The binder covers a mostly helical surface of FliS, a flagellar secretion chaperone from Spirochaetota. Leucines, an isoleucine and aromatic side chains give this surface a nonpolar character, with polar and charged groups among them.

Target sequence: MEGYQSYKEVDIETASGLKLVVMLYQGAIRFLGMAKEAIRDKKLDLAHNNLLKAQDIVLELISSLNFEAGEIAQNLYSLYMYMNRRLIEANVAKDTTIIDEVTKLLNTLKEAWETLLAQQRGDVRDEQKNLNLLG

The starting design is a helical minibinder of 92 residues: NKRMKEVAKKYSKKLIKAAKKYKKTLPEKDRIIMIVYIALAKAGRVIDDAELIISVLEKFIREIKKMPDSEEKKEALKVLKEYKKEMEKVAQ

The predicted pose of the binder on its target:
């Protein structure tokens, strides 16, 4: 009954914090792209739903923050709250330029997480230090 | 606000340059923290909220003060403090 699943889950958990965050960013960016396309196609209910899905991901990112990690977690919190507010405004106005703004913020931060993930694969011993930044 | 965007564009560029130089001198744990703060500095060029930018800069200053002393640290702190001061003028 034991064995292979336990080993696989440990490897995923070892790398999983940053990889999960990158996957959440990718998902939010994808929903924002779909919302933009829906607005351009005048499918406003579809745009609404995709914007809400992107907001749900931003809220998940907020809930996963470890505030005992210090000032950087507080800055990330403030930035995620800003993104959520801007997405609400984008949805009310159906304004794709605000969607583009939030997408650019997400891509900028995603690049940082991808850099850290790449460094983590090259230096397994510093993995413990990285977990405290994100929770 | 065009004045806010001008300040953010000018000082984010200066900050990114100084922060990258300082990052190169740091032990790995502090380099990781600096990678995230460089991303936050880049985000400052997109953010349309002066108070949010000021708050991020205040925390960045506090974090860097905990890191090893160097000439690169002094330059990064100088740029951070100038950026914060100029953004505070815009927020008034």
């Amino acid at each position: 009954m034991e064995g292979y699943q336990s080993y696989k889950e440990v490897d995923i958990e070892t790398a999983s914090g940053l990889k999960l965050v990158v996957m959440l960013y990718q998902g939010a960016i994808r929903f924002l792209g779909m919302a933009k396309e829906a607005i351009r196609d005048k499918k406003l209910d579809l745009a609404h739903n995709n914007l809400l899905k992107a907001q749900d991901i931003v809220l998940e990112l907020i809930s996963s923050l470890n505030f005992e990690a210090g000032e950087i977690a507080q800055n990330l919190y403030s930035l995620y709250m800003y993104m959520n507010r801007r997405l609400i405004e984008a949805n009310v106005a159906k304004d794709t330029t605000i969607i583009d703004e939030v997408t650019k913020l997400l891509n900028t931060l995603k690049e940082a997480w991808e850099t850290l993930l790449a460094q983590q694969r090259g230096d397994v011993r510093d993995e413990q230090k990285n977990l405290n930044l994100l929770g | 606000n065009k004045r806010m965007k001008e300040v953010a564009k000018k000082y984010s560029k200066k900050l990114i340059k100084a922060a990258k130089k300082y990052k190169k001198t740091l032990p790995e744990k502090d380099r990781i923290i600096m990678i995230v703060y460089i991303a936050l500095a880049k985000a400052g060029r997109v953010i349309d909220d002066a108070e949010l930018i000021i708050s991020v800069l205040e925390k960045f200053i506090r974090e860097i003060k905990k890191m090893p002393d160097s000439e690169e640290k002094k330059e990064a702190l100088k740029v951070l403090k100038e950026y914060k001061k100029e953004m505070e003028k815009v927020a008034q």

The structures are modeled, so read every binding effect as a prediction, not a measurement. Each candidate is made from the best design so far, called the template, and compared with it.

The first candidate, D48I/V56N, is predicted to be strongly deleterious. In the template, binder loop residue D48 makes a backbone hydrogen bond to target Y82, and V56 in helix 3 rests against target N75. The variant has no reliable bound model, and the loss cannot be assigned to either substitution alone.

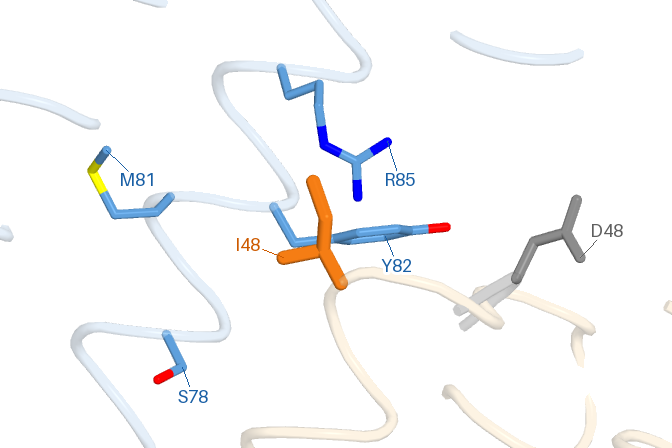
D48I, overlaid on the template's pose near target S78, M81, Y82 and R85, with the old side chain gray, the new one orange and target residues blue. The close-ups each come from a single predicted structure, whose polar contacts are dashed; the text counts only contacts that most of the models share.

K59M, in helix 3, is predicted to be deleterious. The lysine lies against target E71, Q74 and N75. Methionine has a similar reach but no charge to complement E71, which may matter in this template, although the variant's placement is too uncertain to tell.

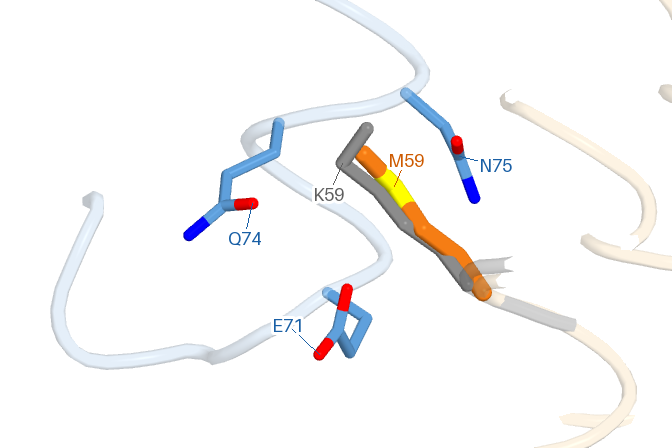
K59M beside target E71, Q74 and N75.

For L52S, the prediction is strongly deleterious. This helix 3 leucine sits against target S78 and Y82. No dependable complex emerges with serine, which is plausibly too small to maintain the packing against the aromatic ring.

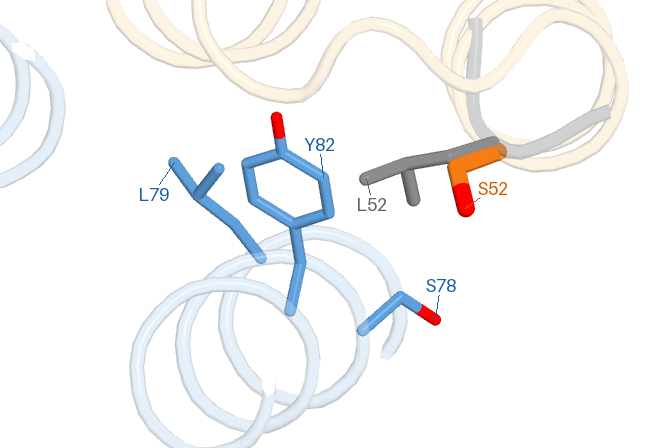
L52S, overlaid on the template's pose, with target S78, L79 and Y82.

D48K is predicted to be beneficial. The backbone hydrogen bond to target Y82 survives, while the lysine adds packing and a salt bridge with target E101. That pairing appears to outweigh the cost of bringing a positive charge near target R86. D48K is carried forward.

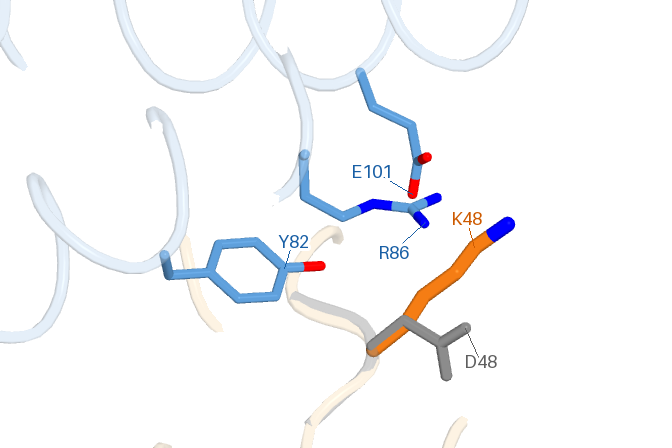
D48K among target Y82, R86 and E101.

In helix 2, L40Q is expected to be strongly deleterious. The leucine only grazes target N75, L76, L79 and L109, and the variant cannot be placed with confidence. Three of those neighbors are leucines, so a likely explanation is that glutamine brings an amide into surroundings with few hydrogen bond partners.

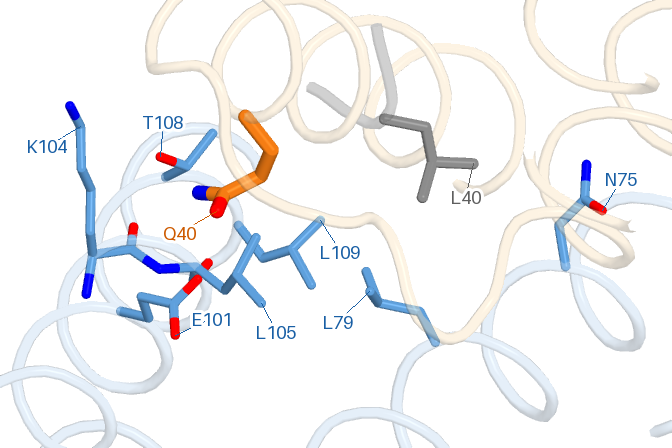
L40Q, overlaid on the template's pose, with target residues including N75, L79, L105 and L109.

K59M, now on the template carrying D48K, is predicted to be strongly deleterious. The lysine again meets target E71, Q74 and N75, and methionine again yields no trustworthy complex. The added salt bridge in the loop evidently does not make up for this change.

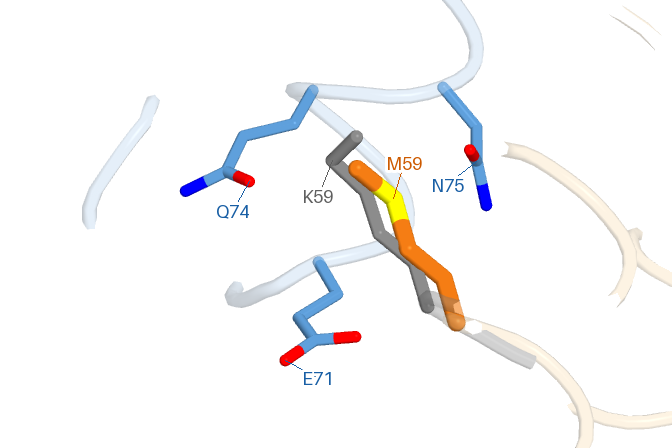
K59M with target E71, Q74 and N75.

The pair I32V/V56Q is predicted to be strongly beneficial. In helix 2, the smaller valine keeps the contact with target L116. Q56 lies against target N75 as valine did, and binder R62 gains packing against target E71. Glutamine's amide can both donate and accept hydrogen bonds, making it a plausible partner for asparagine, but neither substitution is tested alone. Both enter the template.

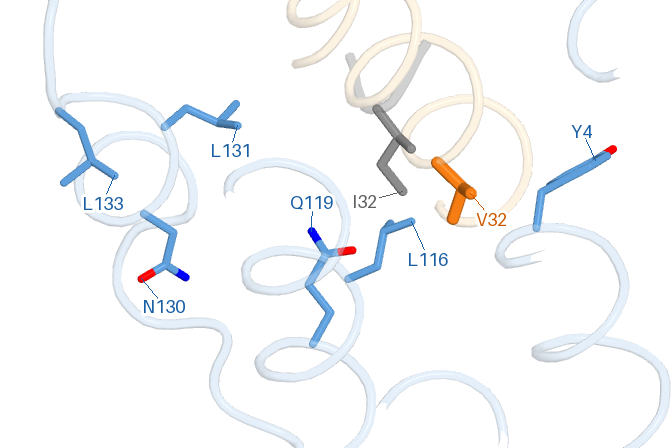
I32V with surrounding target residues, including L116 and Q119.

A19H, in helix 1, has a deleterious predicted effect. Alanine makes no consistent contact with the target. Histidine brushes target L134, near the end of the chain, and binder I16 picks up packing against the same residue. These added contacts do not explain the decline.

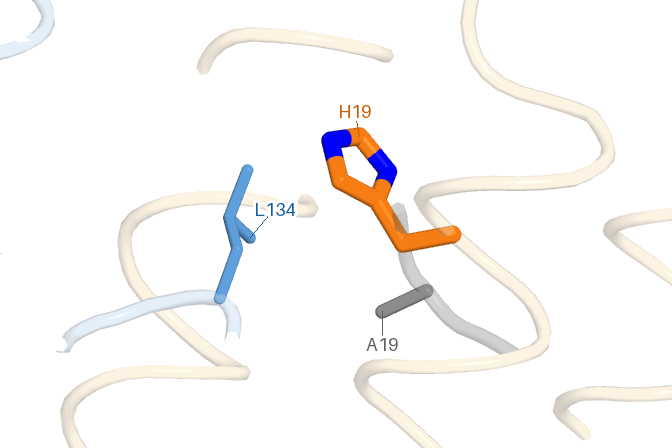
A19H near target L134, with the template overlaid on the variant's pose.

F60M is predicted to be beneficial. At this helix 3 position, both phenylalanine and methionine make only marginal contact with target N75, so the contacts offer no explanation. The flexible methionine might settle more easily among its neighbors. F60M joins the template.

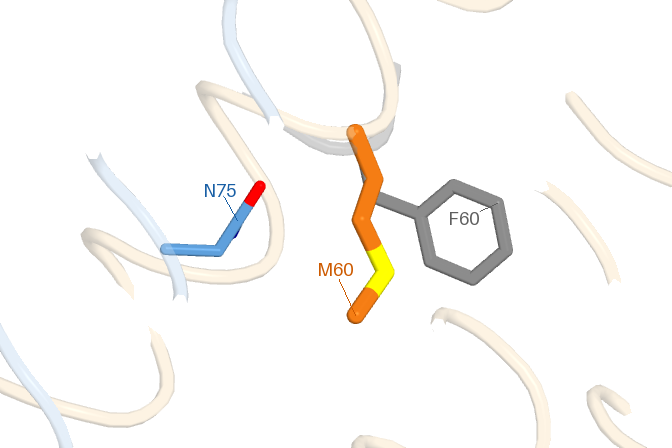
F60M next to target N75.

With K42V, the expected effect is strongly deleterious. The helix 2 lysine leans on target T108, and the variant has no well-defined bound position. Valine is shorter, uncharged and less favorable in a helix, and any of these differences could contribute.

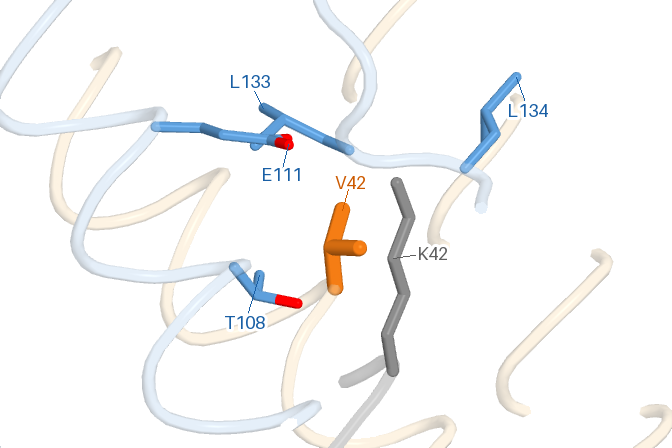
K42V with target T108, E111, L133 and L134.

I33L is predicted to be neutral. Leucine turns a glancing contact between this helix 2 position and target I72 into fuller packing, yet the candidate ranks about level with the template. Either isomer seems to fit, and I33 is retained.

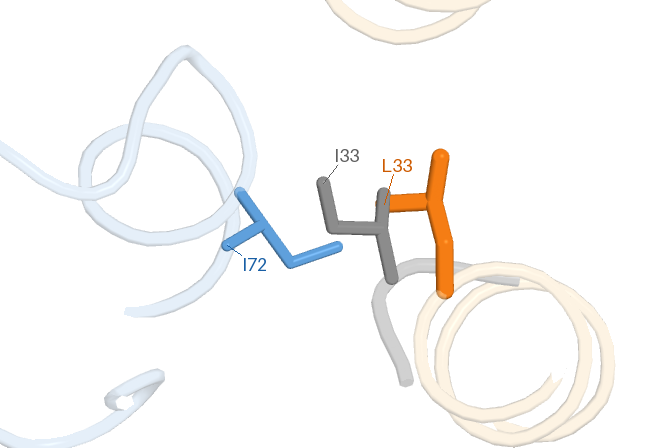
I33L beside target I72.

The prediction for Y37H/E63F is strongly deleterious. Binder Y37 in helix 2 lightly touches target E71, I72 and N75, while E63 in helix 3 lies against target E71 and hydrogen bonds to its backbone. A phenylalanine side chain cannot make that bond, and histidine offers less aromatic surface than tyrosine. With no reliable model of the variant, either or both could be responsible.

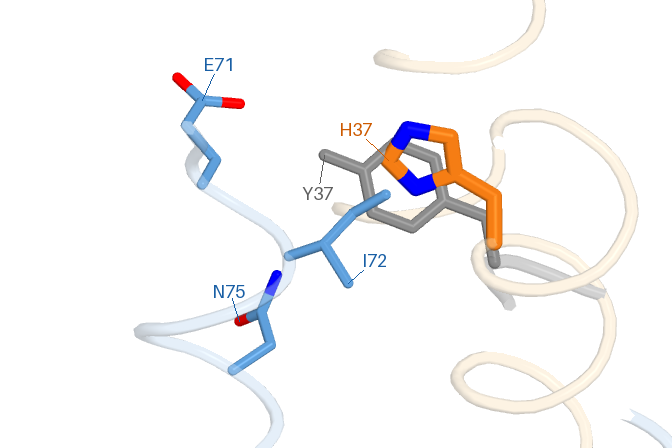
Y37H with target E71, I72 and N75.

I47M/L52N is predicted to be strongly deleterious. In the loop, methionine keeps isoleucine's contacts with target L79 and Y82. N52 still touches target S78 and hydrogen bonds to its backbone, but gives up Y82. Binder K48 also loses its packing and salt bridge with target E101. Together the substitutions seem to disturb this region more than a new hydrogen bond can repay.

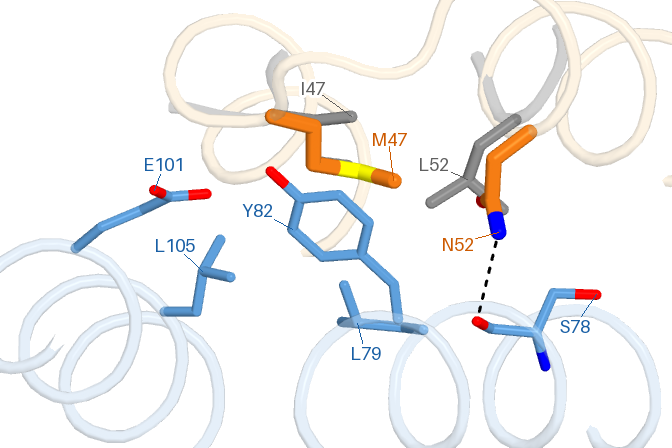
I47M/L52N with target S78, L79, Y82, E101 and L105.

On the current template, K59M is predicted to be neutral. Methionine preserves the lysine's packing against target E71, Q74 and N75, so a positive charge here is not always required. Since the previous K59M candidate, the template has acquired I32V, V56Q and F60M, which may together make this region more tolerant. K59 stays.

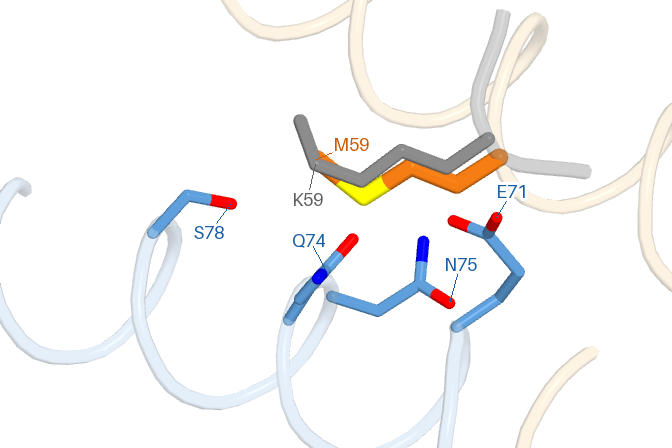
K59M among target E71, Q74, N75 and S78.

I47T is expected to be strongly deleterious. Isoleucine spans target L79 and Y82, whereas the smaller, more polar threonine holds only Y82. The salt bridge from binder K48 to target E101 disappears as well, suggesting that isoleucine helps position its neighbor in the loop.

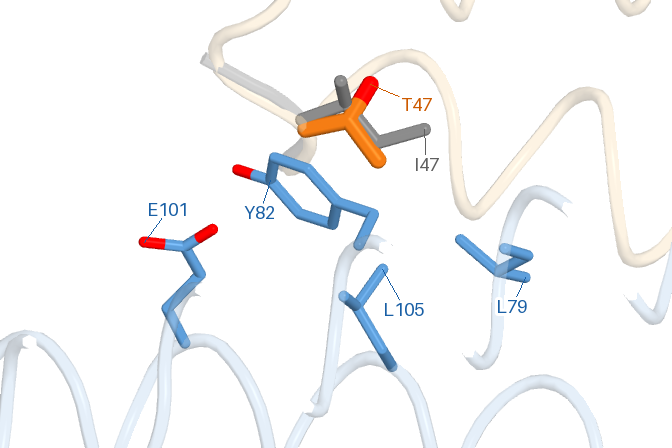
I47T with target L79, Y82, E101 and L105.

For L52T/K59H, the predicted effect is neutral. Threonine loses leucine's contact with target S78 but stays against Y82 and adds a hydrogen bond to target R85. Histidine keeps lysine's contact with target Q74, trading the packing against E71 and N75 for a hydrogen bond to E71. Gains and losses may cancel, and the template is unchanged.

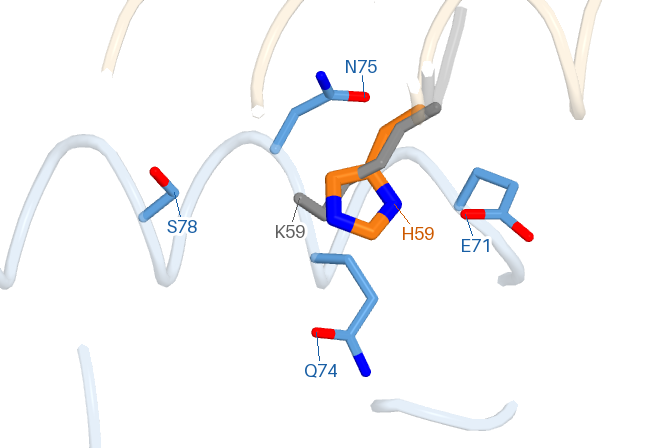
K59H with target E71, Q74, N75 and S78.

The best design overall carries I32V/D48K/V56Q/F60M. Relative to the start, this combination is predicted to be strongly beneficial, and its interface is modeled with confidence.

Its sequence is: NKRMKEVAKKYSKKLIKAAKKYKKTLPEKDRVIMIVYIALAKAGRVIKDAELIISQLEKMIREIKKMPDSEEKKEALKVLKEYKKEMEKVAQ

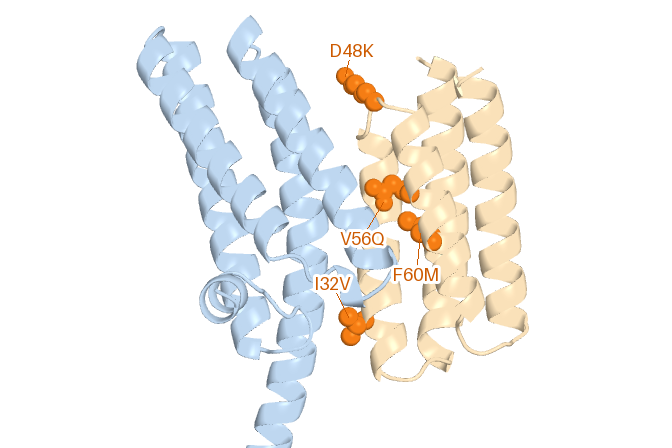
The whole final complex, with the target pale blue, the binder pale orange and side chains that differ from the start as orange spheres.

The predictions favor a binder with a nonpolar face on helix 2. In the final model, binder V32 and I35 cover target L116, V36 meets target I72 and W113, and A39 meets target L109. Along this helix, leucine is preferred to glutamine at 40 and lysine to valine at 42, while position 33 accepts isoleucine or leucine.

In the binder's loop, the models favor isoleucine at 47 against target L79 and Y82, followed by complementary charges: K48 for target E101 and D49 for target R85. Position 52 appears to need a side chain that packs against target Y82. Leucine does so, as does threonine alongside K59H. Serine at 52, threonine at 47 and the pair I47M/L52N are all disfavored.

On helix 3, the favored design matches polar groups with polar groups. Binder Q56 hydrogen bonds with target N75 in the final model, and R62 and E63 engage target E71. Methionine is preferred to phenylalanine at 60, and lysine is the most dependable choice at 59 across templates. The predictions argue against A19H, D48I/V56N and Y37H/E63F, and against changes that pull binder K48 away from target E101.